# A minibinder for L-threonylcarbamoyladenylate synthase

Our target is L-threonylcarbamoyladenylate synthase from Bacteroidota.

Here is the target sequence: MTKTEAIQEAVQNLKSGNIILCPTDTIYGISCDATNEAAVQKIIDLKRRDQSKSFIILVNSDRMVNQCFKDIPEVVWDMIDLNDQPITIVMDDGQYVAKNVLNRDGSLGMRYIKNGAINEILKKHNKPIVSTSANFSGEPSPMSYDEINTELLDQLDFVFPNISEEEMSGKPSKIIQIRSNGEVKILRK

And here is the starting binder: QPITPETFFGMVTTDDPEAQRLKNEALEAAARGEEPNLISEDKGLVEIIQMLFNLFVKLAERQANQ

The predicted pose of the binder on its target:
């Protein structure tokens, strides 16, 4: 399967409300359309997820950021423009996405994508994409494609082939929280 | 309002004493116009504090050019 064909299949699955193994800027993850509550619920059920854990969304445009958050502190835009390393920014009062994507307090983590296969998927899908680690709850997060539990892969609607891993950092992103009042908090180093 | 080391790093909060120490080092270096000397066994923490310092410098430079 070529990269172009894999991207096309990923997008078809996302538009159909399916759940997939998806390339990212860090490591492969489980993904669906972030606006599709039923698709998100399929991921929750698959992972046997504790509802206290958050999802993140992947976005690739200022338009998507503005759809998902209303009162965006200026420093968020500065981070997007000036930082080239993967970073997840948790912001207050997520909107547009399905309710079951949000944290209990209504906050939502976001990672702005600038390149790679995931950027091409986002361009074609043109909506935010959920991302979460490719493991069952209680198992370690895989750091490479070959570490992913095949029992988990067998339950996905589409498994993106191992052809994009060299584009990835291979480690979890850093996470900061930026509150609407401007407060910046380090959540994951 | 002009961005200063005190206003920028004053927005950064943490429960981790090591992160607070490194943040204070970065604030002091920024106030002197110098690179911080961040030393910790927690390399991830050093990286994120360095990233915040670099962001401050870029913001301060942009403000100076306006």
């Amino acid at each position: 399967m070529t990269k172009t064909e894999a991207i096309q299949e990923a997008v078809q699955n996302l538009k159909s409300g399916n759940i997939i193994l998806c390339p990212t800027d860090t490591i492969y993850g489980i993904s669906c359309d972030a606006t599709n509550e039923a698709a998100v619920q399929k991921i929750i059920d698959l992972k046997r997820r504790d509802q206290s854990k958050s999802f993140i969304i992947l976005v690739n445009s200022d338009r998507m950021v503005n759809q998902c958050f209303k009162d965006i502190p200026e420093v968020v835009w500065d981070m997007i423009d000036l930082n080239d390393q993967p970073i997840t920014i948790v912001m207050d009062d997520g909107q547009y996405v399905a309710k079951n994507v949000l944290n209990r307090d209504g906050s939502l983590g976001m990672r702005y994508i600038k390149n790679g296969a995931i950027n091409e998927i986002l361009k074609k899908h043109n909506k935010p994409i959920v991302s979460t680690s490719a493991n069952f709850s209680g198992e370690p997060s895989p750091m490479s494609y070959d570490e992913i539990n095949t029992e988990l892969l067998d339950q996905l609607d589409f498994v993106f082939p191992n052809i994009s891993e060299e584009e990835m950092s291979g480690k979890p992103s850093k996470i900061i929280q930026i509150r609407s009042n401007g407060e910046v908090k380090i959540l994951r180093k | 309002q002009p961005i200063t080391p005190e206003t920028f790093f004053g927005m950064v909060t943490t429960d981790d004493p090591e992160a607070q120490r490194l943040k204070n080092e970065a604030l002091e270096a920024a106030a002197r116009g110098e690179e911080p000397n961040l030393i910790s066994e927690d390399k991830g923490l050093v990286e994120i504090i360095q990233m915040l310092f670099n962001l401050f410098v870029k913001l301060a430079e942009r403000q100076a050019n306006q």

The structures we discuss are predicted, and every change in binding comes from a computational model's assessment of them, not from measurement.

## The binder's second and third helices

We begin with E25K, a charge reversal in the binder's second helix, where the glutamate makes no consistent contact with the target. In the model, this edit appears to leave binding about the same. The lysine finds no partner either, which is probably why its charge matters so little. The starting design remains the current lead.

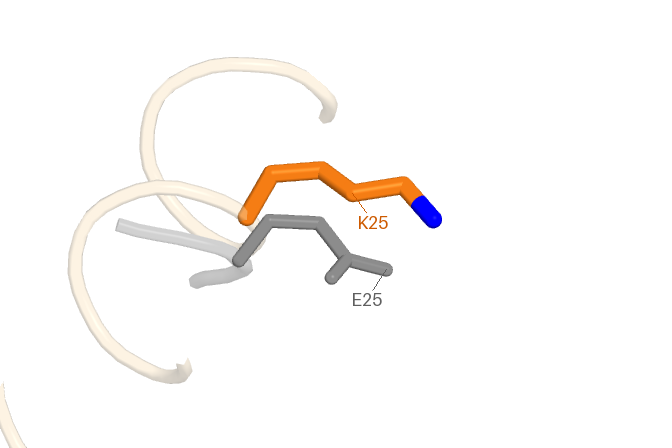
The binder edit E25K, with the old side chain in gray and the new one in orange; target residues, blue in these close-ups, are too distant to appear here. Only one of the repeated predictions is pictured each time, with dashes for its possible hydrogen bonds; the description keeps to bonds found in a majority of the models.

Now take I48N, in the third helix, where the binder's isoleucine rests against target K174 and I186. Introduced into this binder, the edit is a predicted setback for binding. Asparagine still touches target I186 but loses K174. A shorter, polar side chain is presumably a poor match for these greasy surfaces, so we keep the isoleucine.

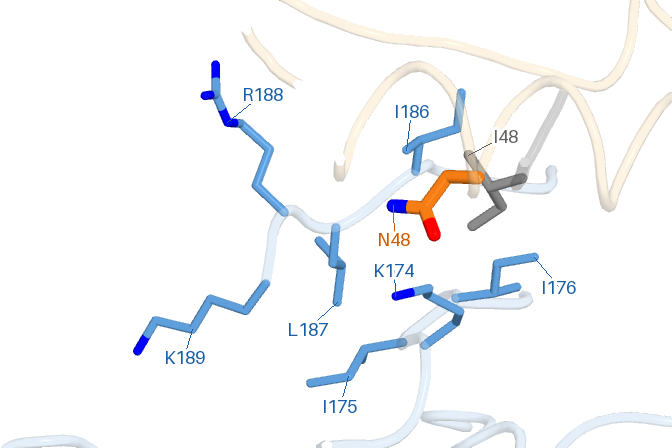
The binder edit I48N, with nearby target residues including K174, I176 and I186.

Farther along that helix, the binder's L59 leans on target D78. Were the binder to take on L59K, the predicted result would be essentially no change in binding. The lysine does form a salt bridge with target D78, while binder T13 trades its contacts with target E183 for a backbone hydrogen bond to I186. An exposed charge pair may only just repay the cost of displacing water. The current lead stays as it is.

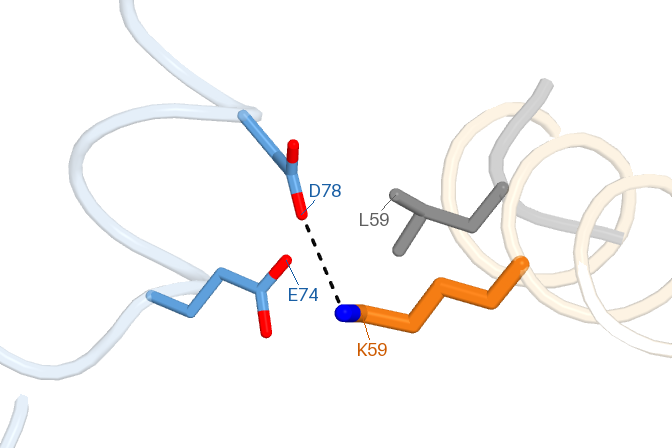
The binder edit L59K, beside target E74 and D78.

One turn back, L55R replaces a binder leucine that lies against target D78, M79 and L82. This mutant's predicted affinity for the target increases greatly. The arginine forms salt bridges with both E74 and D78 on the target's helix, and the binder shifts its pose. Binder M11 now nestles against target G182 and E183, and binder T13 exchanges its E183 contacts for a backbone hydrogen bond to target I186. Binder E47 gives up a salt bridge to target K174.

Arginine's long reach and broad, positively charged tip suit two acids a helical turn apart. That pairing and the new pose probably both contribute. The L55R mutant becomes the current lead.

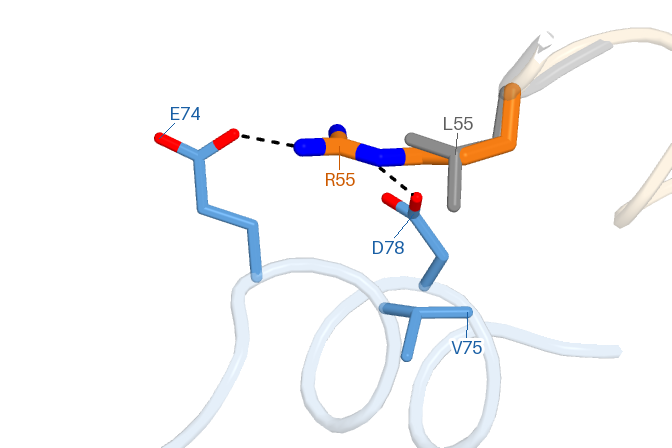
The binder edit L55R, with the old binder laid onto the new pose, near target E74, V75 and D78.

## The loop along the target's strand

Let's move to the loop after the binder's first helix, where V12 only grazes target V184 and I186. What we model here is V12L, and it appears to impair binding severely. Leucine actually makes fuller contact with both target residues. But the hydrogen bond from binder T14 to the backbone of target I186 disappears, as does the salt bridge from binder R55 to target E74. The extra bulk may wedge the partners out of alignment, so valine stays.

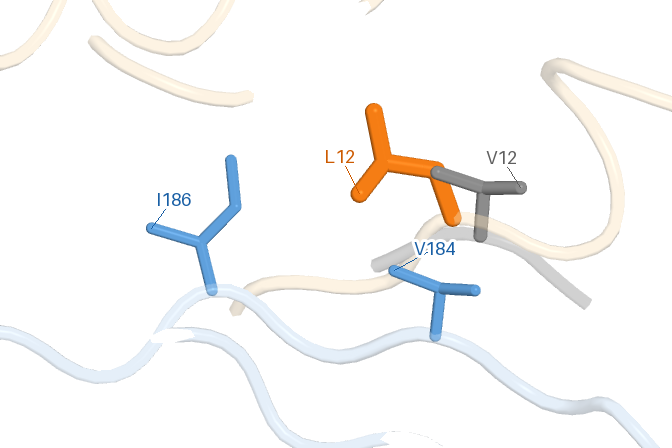
The binder edit V12L, next to target V184 and I186.

In the same loop, binder T14 sits against target I186 and hydrogen-bonds to its backbone. Introduced into the current lead, T14I is a large setback for predicted binding. Isoleucine keeps the packing but has no hydroxyl to make that bond, and binder R55 and R62 both lose their salt bridges to target E74. The threonine seems to help position the whole binder, and we keep it.

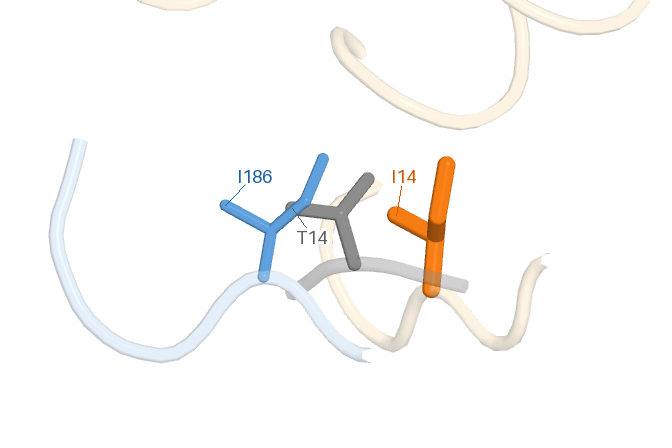
The binder edit T14I, beside target I186.

Two residues on, the binder's D16 touches target R188. With D16Q, the expected result would be no real change in binding. Glutamine lies against target R188 and K189 and hydrogen-bonds to the backbone of target L187 and K189. That sounds generous, but the end of a chain is often mobile and wet, so these bonds may be worth little. The edit is not carried forward.

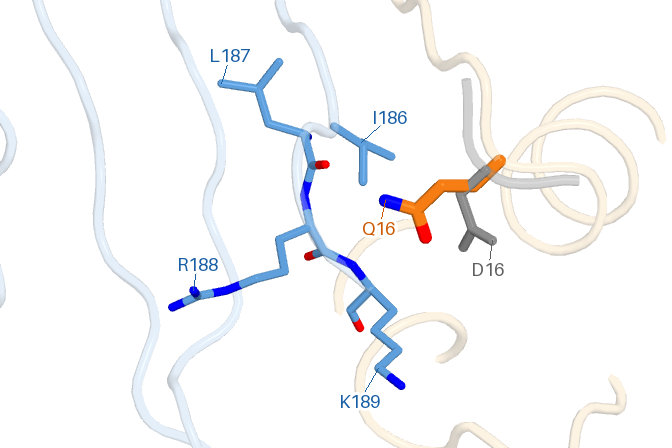
The binder edit D16Q, alongside target L187, R188 and K189.

## Around target Q85, K174 and I186

Back in the third helix, E47D shortens a binder glutamate that hydrogen-bonds to target Q85. The mutant's computed affinity is roughly maintained. The aspartate loses that bond and sits close to the like charge of target D84. Neither change seems to cost much, but with nothing gained, the current lead keeps its glutamate.

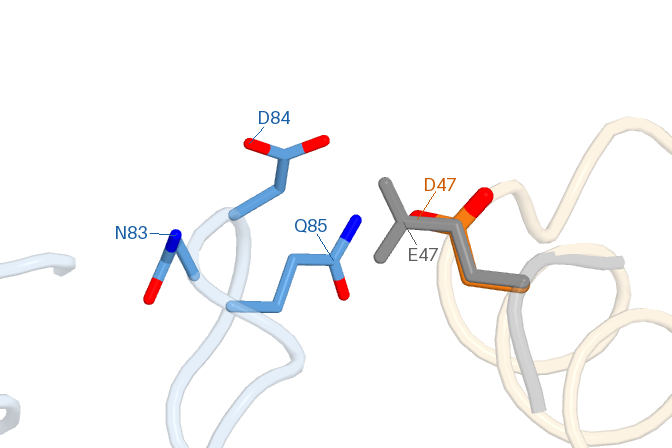
The binder edit E47D, near target N83, D84 and Q85.

In the loop before that helix, binder D42 now forms a salt bridge with target K174. The edit modeled in this case is D42S, and it appears to weaken binding. Serine, short and uncharged, hardly reaches the lysine. Losing the charge pair is the likely cause, and the aspartate stays.

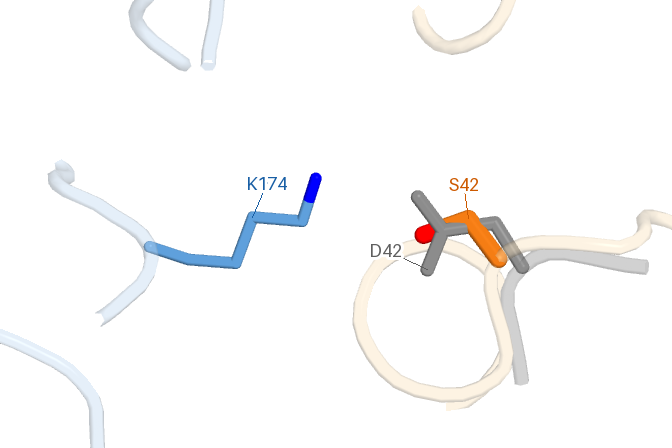
The binder edit D42S, opposite target K174.

We return to binder V12, with its light touch on target V184 and I186, and try V12W. For predicted binding, this edit is a major setback. The model cannot place the mutant on the target with confidence, so we have no trustworthy contacts to read. Together with the leucine result, this suggests that the position has little room beyond a valine. The current lead is unchanged.

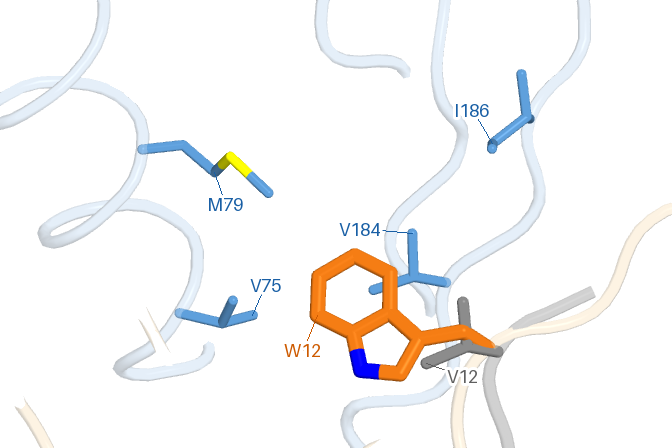
The binder edit V12W, with target V75, M79, V184 and I186.

In the current lead, binder I48 fits into a pocket lined by target M79, I87, K174 and I176. Were the binder to take on I48M, we would expect a large loss of binding. Methionine touches the same target residues, so the contacts alone do not explain this. Perhaps a flexible, unbranched chain fills the space less snugly. We leave the edit behind.

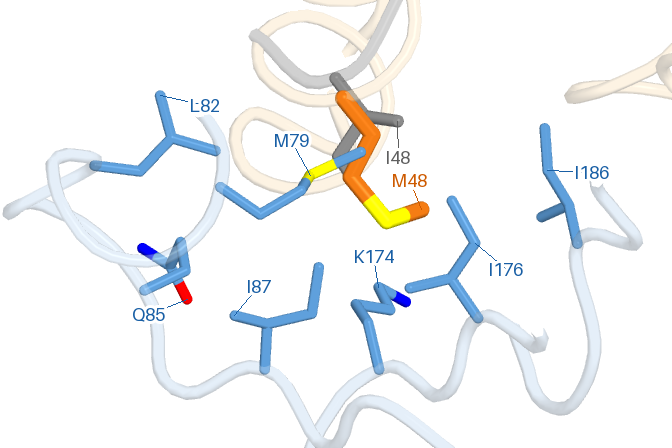
The binder edit I48M, among target M79, I87, K174 and I176.

Next door, E47T replaces the binder glutamate that bonds to target Q85. This mutant's predicted affinity decreases. Threonine only brushes target D84. We can't simply blame the missing hydrogen bond, because aspartate loses it too and is tolerated. The negative charge may matter, or threonine's branching may sit poorly in the helix. Either way, glutamate stays.

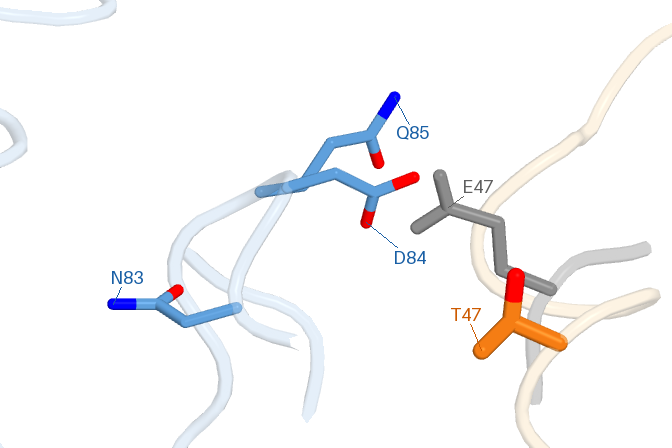
The binder edit E47T, near target N83, D84 and Q85.

Now consider I48V, which trims one carbon from the binder side chain lodged among target M79, I87, K174 and I176. In the model, it appears to impair binding sharply. Valine loses all those contacts and rests on target I186 alone. Since asparagine and methionine also fall short, the pocket seems to need isoleucine's length, branching and nonpolar character together. The current lead keeps I48.

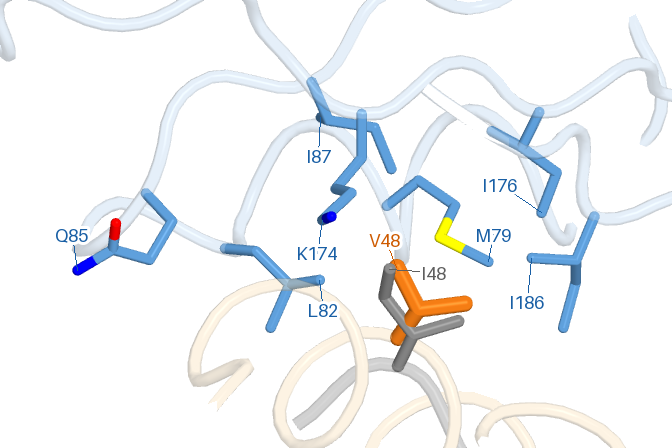
The binder edit I48V, with target M79, I87, K174, I176 and I186.

## Facing target D78 and M79

Binder M51, in the third helix, spreads across target V75, D78, M79 and L82. Introduced into the current lead, M51T is a predicted improvement for binding. Threonine touches only target D78 and M79, while binder L45 gains contact with target K189. A smaller side chain may let the helix settle more comfortably, and a hydroxyl may be a better neighbor for the acid. This mutant becomes the current lead, carrying both L55R and M51T.

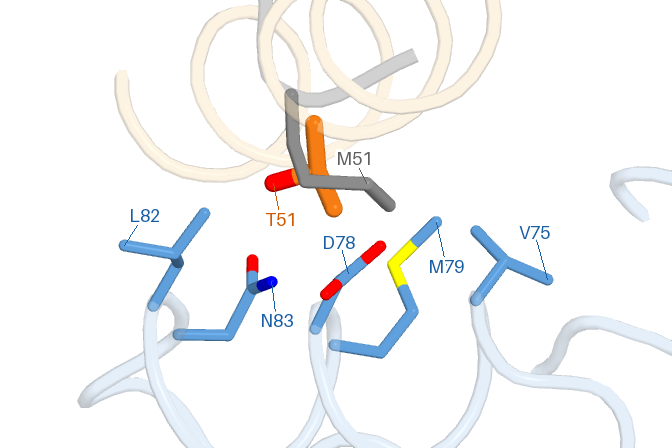
The binder edit M51T, facing target V75, D78, M79 and L82.

That binder threonine, resting on target D78 and M79, is also the site of T51L. Were the binder to take on this edit, the predicted result would be a loss of binding. Leucine keeps both contacts and adds target L82, which methionine also touched. Both larger, nonpolar residues trail threonine, so the site seems to prefer something compact or polar, though we can't separate the two. Threonine stays.

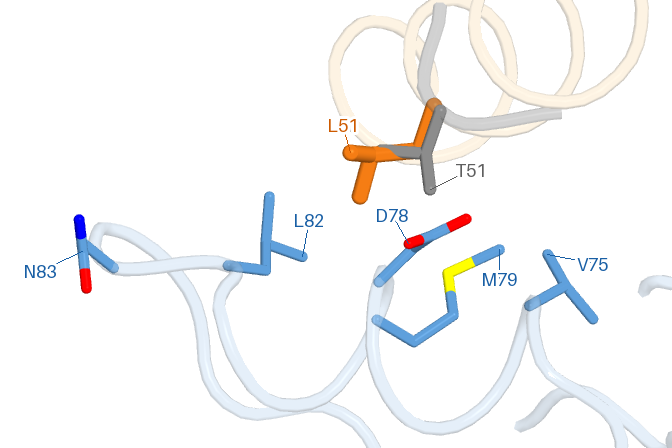
The binder edit T51L, facing target V75, D78, M79 and L82.

## What the target wants

The best design overall carries L55R and M51T. It is predicted to bind far better than the starting binder, and its modeled interface is a confident one.

Here is its sequence: QPITPETFFGMVTTDDPEAQRLKNEALEAAARGEEPNLISEDKGLVEIIQTLFNRFVKLAERQANQ

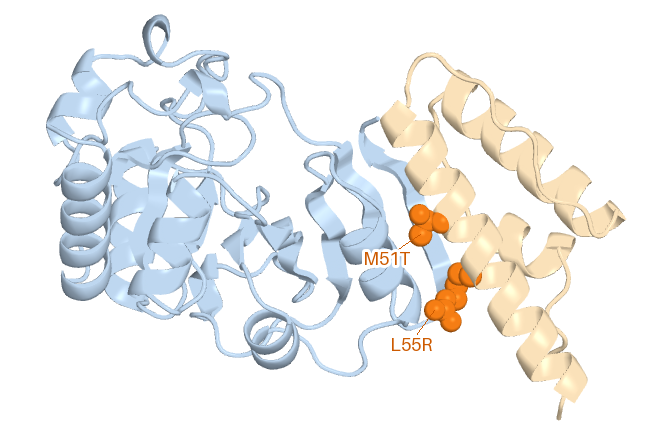
The whole final complex, with the target in pale blue, the binder in pale orange and the side chains that differ from the start as orange spheres.

Along the target's helix, the predictions favor an arginine at binder position 55 that reaches both target E74 and D78, with binder R62 also pairing with E74. They favor a compact threonine at binder position 51, against target D78 and M79. For the pocket formed by target I87, K174, I176 and I186, they favor isoleucine at binder position 48. Nearby, they prefer an aspartate at binder position 42 to pair with target K174, and an acidic residue over threonine at binder position 47.

Along the target's strand, binder M11 and T13 make backbone hydrogen bonds with target V184, and T13 also with I186. Here the predictions favor a small valine at binder position 12 and a threonine at 14, whose hydroxyl can reach the target's backbone.

The things to avoid, by these predictions, are extra bulk at binder position 12, large greasy side chains at 51, removing the polar anchors at 14 and 42, and even conservative swaps at 48. The edits tried at binder positions 16, 25 and 59 make little predicted difference. On this target, the model favors a precise fit and well-placed polar partners over simply adding contacts.